Design review of a minibinder for the Alcanivorax ubiquinol-cytochrome c reductase iron-sulfur subunit

The starting design is a 71-residue minibinder that lays two strands against strands of its target, the iron-sulfur subunit of Alcanivorax ubiquinol-cytochrome c reductase. All structures and binding effects here are computed, not measured in a laboratory.

Target sequence: MALEEHSGELRDPDSDVNQQPDYARNAVRSIRDDIFVAVGICTHLGCVPNYEPDGRAEVKHALFFCPCHGSKFDLAGRVFKGVPAPTNLIIPPHQYLGNNVLEIGSDATTS

Starting design: QKLPNFEVDLRVEGEEIPIRIKNYPKIILKYDQPGKIAFELLPQEKIDGEDELVIKPSKGVNYSATARPIQ

Backbone model:
């Protein structure tokens, strides 16, 4: 998969720092692989990362890019080496309810 | 402190993605079908009006969104 192809460029490719719920500790950092949810706050100083589908700043593939100080995150929100942000983006608690409703901000463990 | 909750009916290229956002700050949502589109979902607390959710797409595609505060 494309996410695994650049793991050597990441600061924490296995998500050893707990920035996600247990069910999102996987290669896509998500419950579904076609819907990704992250807290839109860069882990450096709190600017909002932008989705750059065509790449940015020497990266030739899609990424999340923080314009304030140039931190880079892959499409699972994992931070690249050599940037100011110290950790992966936070994945919020989330769950899928009946009728495929995506609930963000709570899951079965937060009730 | 508690942030406002929202119910969102997001449609992207005719596909419906019903969402609830509960007590959480800025959210990036990336939908990988059909066009790999990302949305920023930004709850806004209002002092003298109804709370609102700002929705910003990453690019110009056919989408529609309605959001309303919930209890």
């Amino acid at each position: 998969m494309a996410l695994e192809e650049h793991s050597g460029e990441l600061r924490d490719p296995d998500s050893d720092v707990n920035q996600q719920p247990d069910y999102a500790r996987n290669a896509v950092r998500s419950i579904r692989d076609d819907i990704f949810v992250a807290v839109g706050i860069c882990t450096h100083l709190g600017c909002v990362p932008n989705y750059e589908p065509d790449g940015r700043a020497e990266v030739k593939h899609a990424l999340f890019f923080c314009p304030c100080h140039g931190s880079k995150f892959d499409l699972a929100g994992r931070v690249f080496k050599g940037v100011p942000a110290p950790t992966n983006l936070i994945i919020p608690p989330h769950q899928y309810l009946g009728n495929n409703v995506l609930e963000i901000g709570s899951d079965a463990t937060t009730s | 402190q508690k942030l406002p909750n929202f119910e969102v009916d997001l449609r992207v290229e005719g596909e419906e993605i019903p969402i609830r956002i509960k007590n959480y700050p800025k959210i990036i949502l990336k939908y990988d079908q059909p066009g790999k589109i990302a949305f920023e979902l930004l709850p806004q607390e209002k002092i003298d009006g109804e709370d609102e959710l700002v929705i910003k797409p990453s690019k110009g595609v056919n989408y529609s969104a309605t959001a309303r505060p919930i209890q």

The binder's second strand pairs through P18, R20 and K22 with the backbone of target L102 and I104. Its third strand and flanking loops, from K26 to D32, pair with target G40, A38, F36 and D34. Between these stretches, binder Y24 rests on target V39, P92, P93 and G105.

The first mutant combines R20M, K30W and E40Y. R20 lies on target V101 and E103, K30 on target F36, Y51, F64 and L75, and E40 grazes target V48, P49 and N50. Predicted affinity, with the starting design as reference, is maintained. W30 and Y40 both hydrogen-bond to target Y51, but W30 loses target F64, so gains and losses may cancel. The starting design remains the current lead.

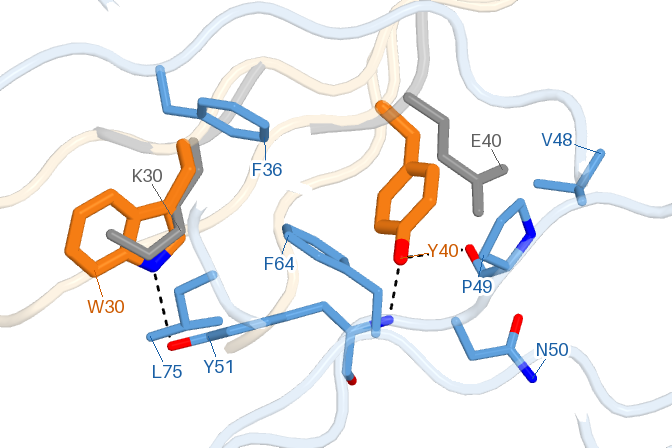
K30W and E40Y near target F36, V48, Y51 and L75, with old side chains gray, new ones orange and target residues blue. Throughout, dashed lines are the polar contacts of just the one model drawn; the discussion ignores those that don't recur across predictions.

R20N, K22L and E40G replace two basic residues lying on target E103 and the peripheral fourth-strand glutamate. The prediction flags this mutant as probably far looser than the current lead. No reliable placement emerges. Asparagine and glycine may destabilize their strands, though neither is tested alone.

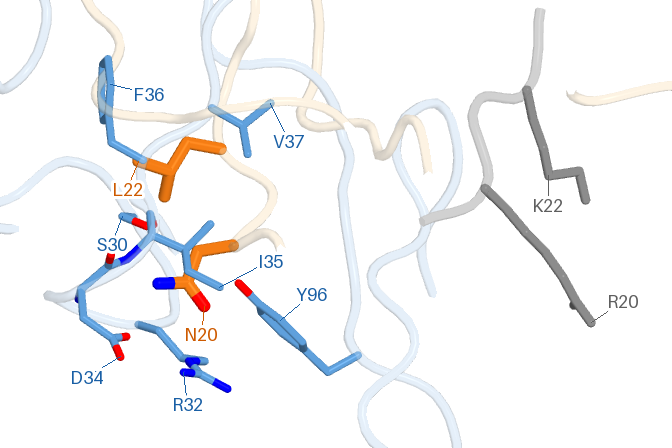
R20N and K22L overlaid on the lead's pose, with target D34, I35, F36 and Y96.

I17G, K26I and E40P alter a light contact with target I35, a loop contact with target G40, I41 and V48, and the same glutamate. The binder's modelled hold is much weaker. Its position is uncertain, plausibly because glycine and proline both suit strands poorly.

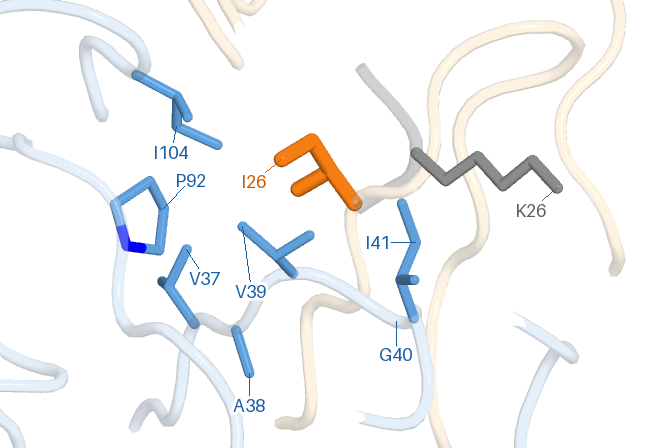
K26I with target V39, G40 and I41.

P18K changes a residue that touches target V101 and pairs with target L102. Computed affinity is maintained. Lysine has the backbone NH that proline lacks and adds a hydrogen bond to target N100, without evident benefit, so it is not kept.

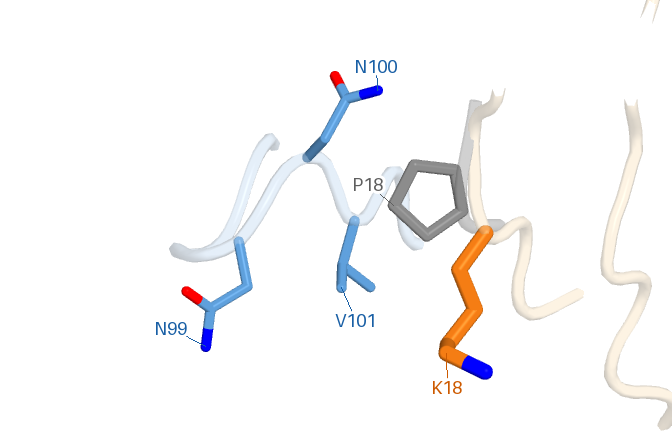
P18K with target N99, N100 and V101.

K30L replaces the lysine lying on target F36, Y51, F64 and L75. This is flagged as probably tighter in the prediction, and becomes the current lead. Leucine meets the same four residues, and likely suits their aromatic and aliphatic surface because it brings no charge to be stripped of water. Binder L29 also gains target I35 and V37, and binder E15 forms a salt bridge to target R32.

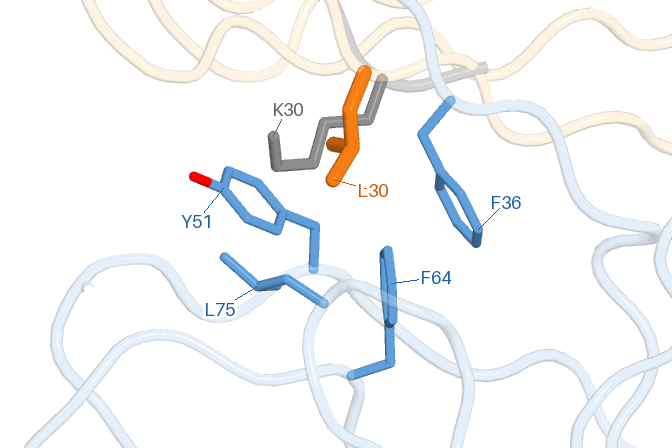
K30L with target F36, Y51, F64 and L75.

K26V changes the loop lysine, now against target G40 and V48. The predicted hold is unchanged, and the lead stands. Valine keeps both contacts and the backbone bond to target G40, suggesting the charge is dispensable.

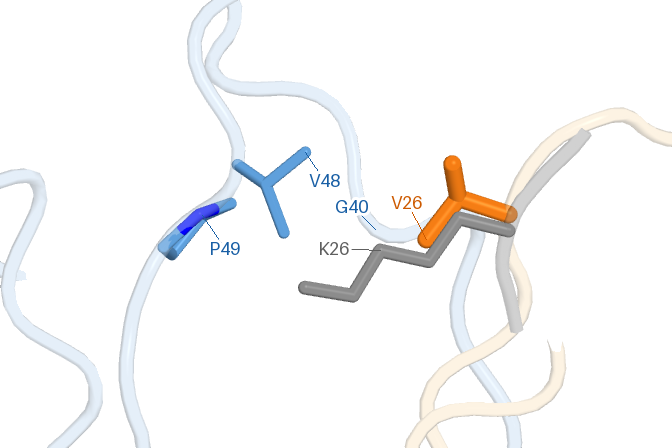
K26V with target G40, V48 and P49.

P18K, K22L and Y31F alter residues on target V101, E103 and I35 respectively, with K22 now forming a salt bridge. Predicted affinity increases, and all three carry forward. K18 adds its backbone bond to target N100, L22 touches target E103 without the bridge, and F31 stays on target I35. Phenylalanine may suit that nonpolar neighbor, but no single substitution can take the credit.

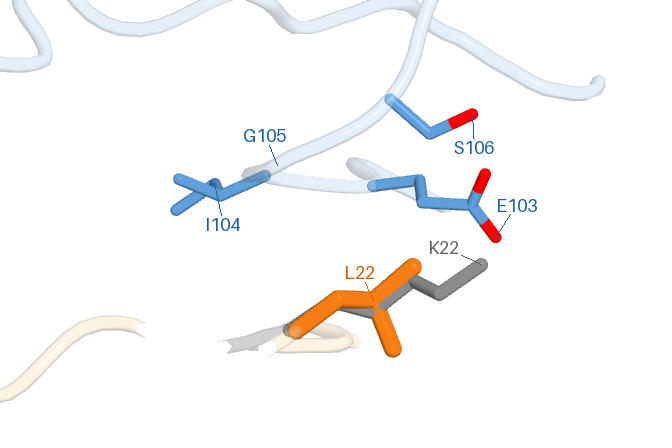
K22L with target E103, I104 and G105.

I19L, L22M and L30Q change a residue grazing target L102 and I104, the leucine on target E103, and the leucine on target F36, Y51 and L75. The flag here is for probably far looser predicted binding. No dependable complex forms in the model. A polar glutamine on the hydrophobic patch is a plausible cause, though not an isolated one.

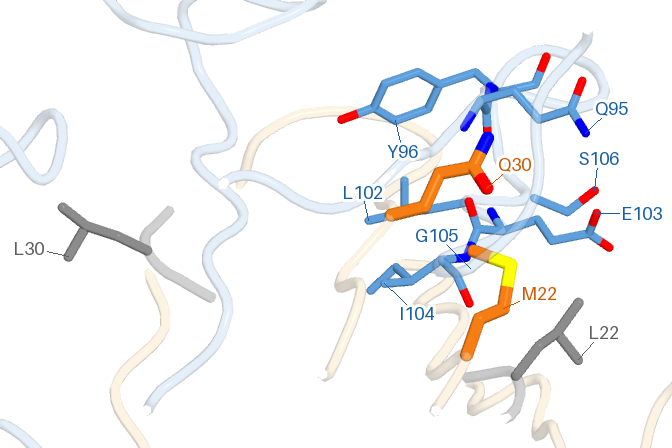
L30Q and L22M overlaid on the lead's pose, with target Y96, L102, E103 and I104.

Y24H replaces the loop tyrosine covering target V39, P92 and G105. The computed hold is much weaker. The binder docks differently, with H24 against target Y51 and L75. The smaller, more polar ring probably cannot anchor the loop at its original site.

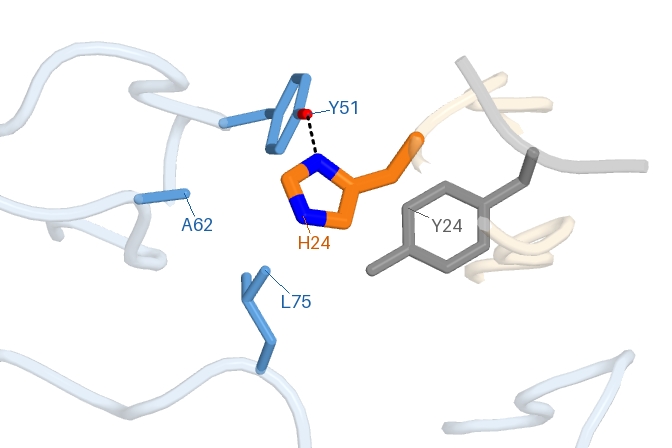
Y24H with target Y51, A62 and L75, the lead overlaid on the mutant's pose.

K18H changes the residue that pairs with target N100 and L102 and touches target V101. Predicted affinity decreases sharply. The binder shifts, H18 makes no lasting contact, and binder K26 stops resting on target G40 and I41. Histidine may fit this end of the strand pairing poorly, although the contacts do not show why.

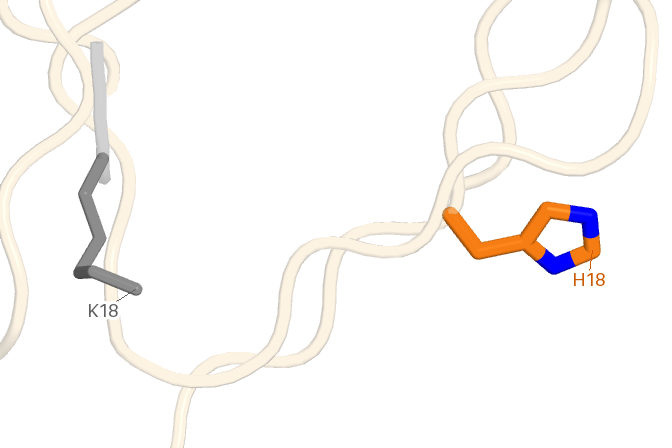
K18H, with the lead overlaid on the mutant's pose.

E16D shortens a residue that just brushes target N100. It is flagged as probably indistinguishable from the current lead in predicted binding, and is not kept. The D16 backbone hydrogen-bonds to target N100, apparently adding little at this margin of the interface.

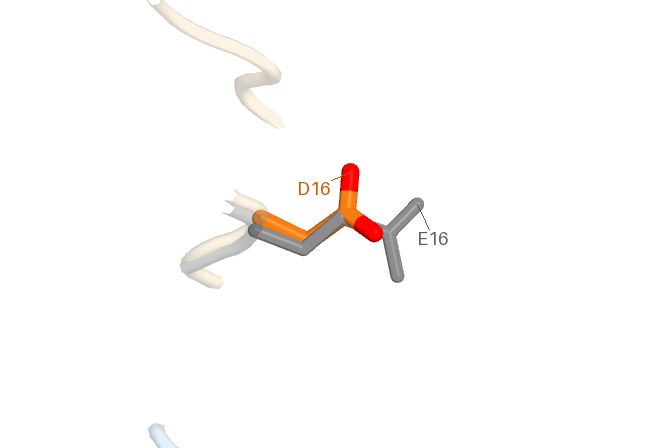
E16D on the binder.

L30K returns lysine to the position on target F36, Y51 and L75. The modelled hold is weaker. Lysine keeps those neighbors and the backbone bond, which supports the inference that nonpolar character matters here beyond simply reaching the patch.

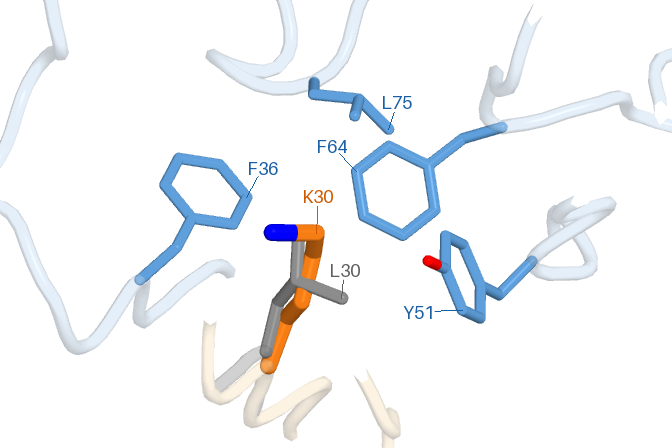
L30K with target F36, Y51, F64 and L75.

K18S, Y24H and K26H alter the contact with target V101 and the loop covering target V39, G40, I41, V48, P92 and G105. Expected affinity decreases relative to the current lead. S18 preserves its contacts, but H24 retains only target P92 and H26 only target G40. Thinner packing by the loop is the likely cost.

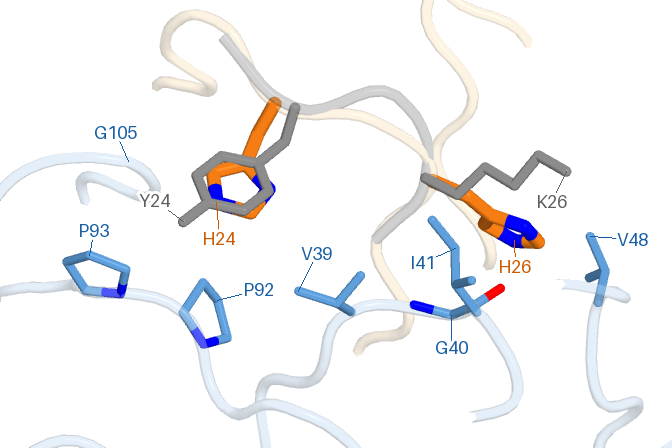
K26H and Y24H with target V39, G40, I41 and P92.

I21L, L29K and F31W change residues that graze target I104 and rest on target V37 and I35, respectively. The prediction flags them as probably far looser together. K29 now pairs with target A38 and W31 with target F36, the former partners of binder I28 and L30. The strand has seemingly slipped by one residue, perhaps to keep the new charge off target V37.

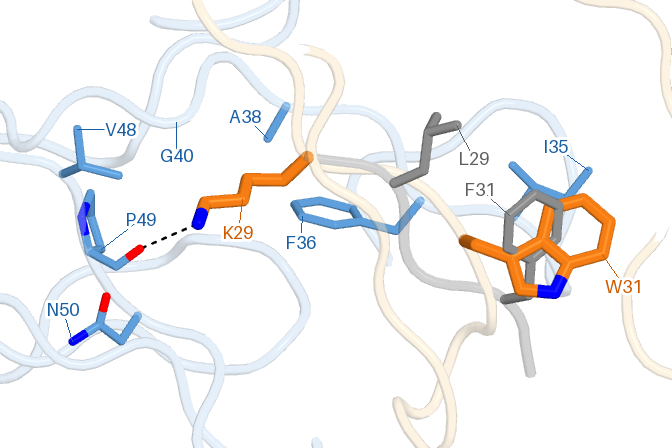
L29K and F31W with target I35, F36, A38 and G40.

L22K, K26S and D32H replace the residue on target E103, the one on target G40, I41 and V48, and the one on target D34. The predicted hold is stronger, and this becomes the current lead. K22 restores the salt bridge, S26 adds a hydrogen bond to the backbone of target G40, and H32 keeps its pairing while removing a negative charge beside target D34. Any of these could contribute.

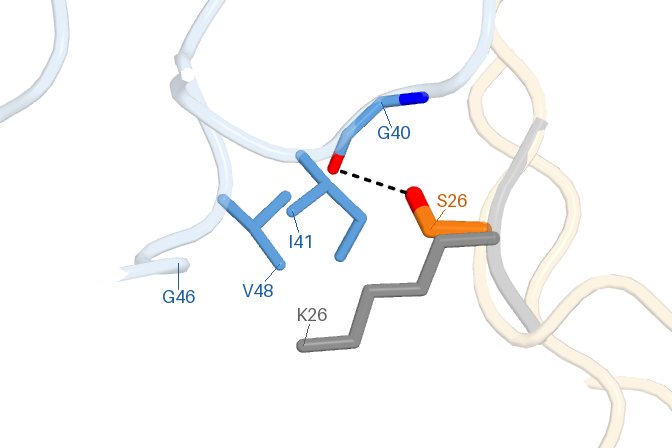
K26S with target G40, I41 and V48.

K22L alone removes the lysine bridging to target E103. Computed affinity is maintained, and K22 stays. Leucine lies along target E103, I104 and G105, perhaps trading charge pairing for packing. This points to S26, H32 or both as the source of the preceding gain.

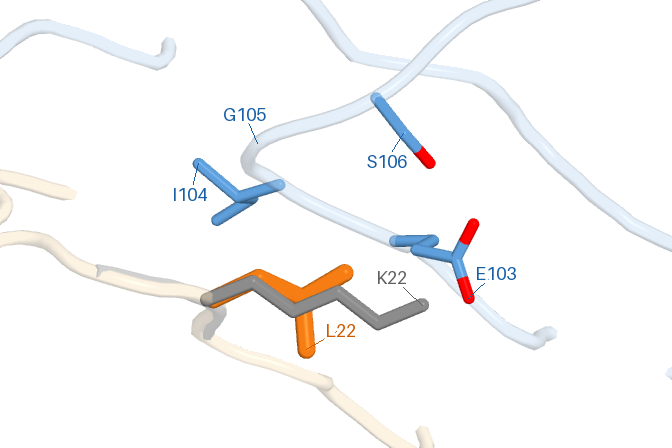
K22L with target E103, I104, G105 and S106.

K2L changes a loop residue with no persistent target contact. Its predicted binding is flagged as probably indistinguishable from the current lead. Leucine finds no partner either, which likely explains the result, and K2 stays.

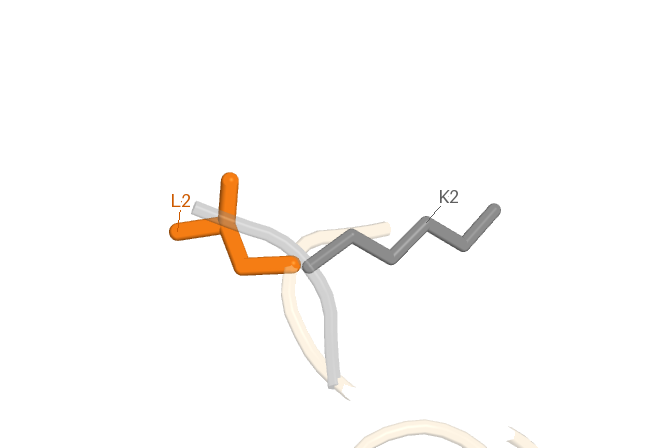
K2L on the binder.

The best design overall carries P18K, K26S, K30L, Y31F and D32H. It is predicted to bind far better than the starting design, with a confidently modelled interface.

Final design: QKLPNFEVDLRVEGEEIKIRIKNYPSIILLFHQPGKIAFELLPQEKIDGEDELVIKPSKGVNYSATARPIQ

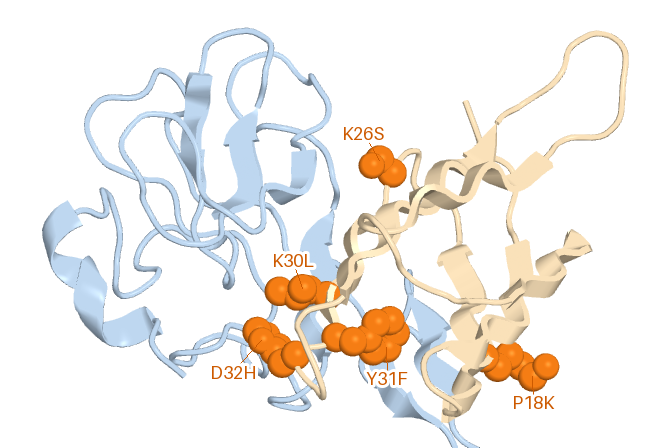
The final complex, with the target pale blue, the binder pale orange and side chains that differ from the start as orange spheres.

The predictions favor a binder that pairs backbones along two stretches: binder positions 18 to 22 with target N100 to I104, and binder positions 26 to 32 with target G40 to D34. The clearest side-chain preferences are leucine over lysine at binder position 30, on the hydrophobic patch around target F36, and tyrosine over histidine at 24, against target V39 and P92. Binder position 18 accepts lysine or proline, and 22 accepts lysine or leucine. Support for serine at 26, a nonpolar residue at 29, phenylalanine at 31 and histidine at 32 comes only from combined substitutions.

The predictions disfavor histidine at binder position 18 or 24 and lysine at 30. Less certainly, they argue against glutamine at 30, a charge at 29, and new glycines or prolines in the binder's strands.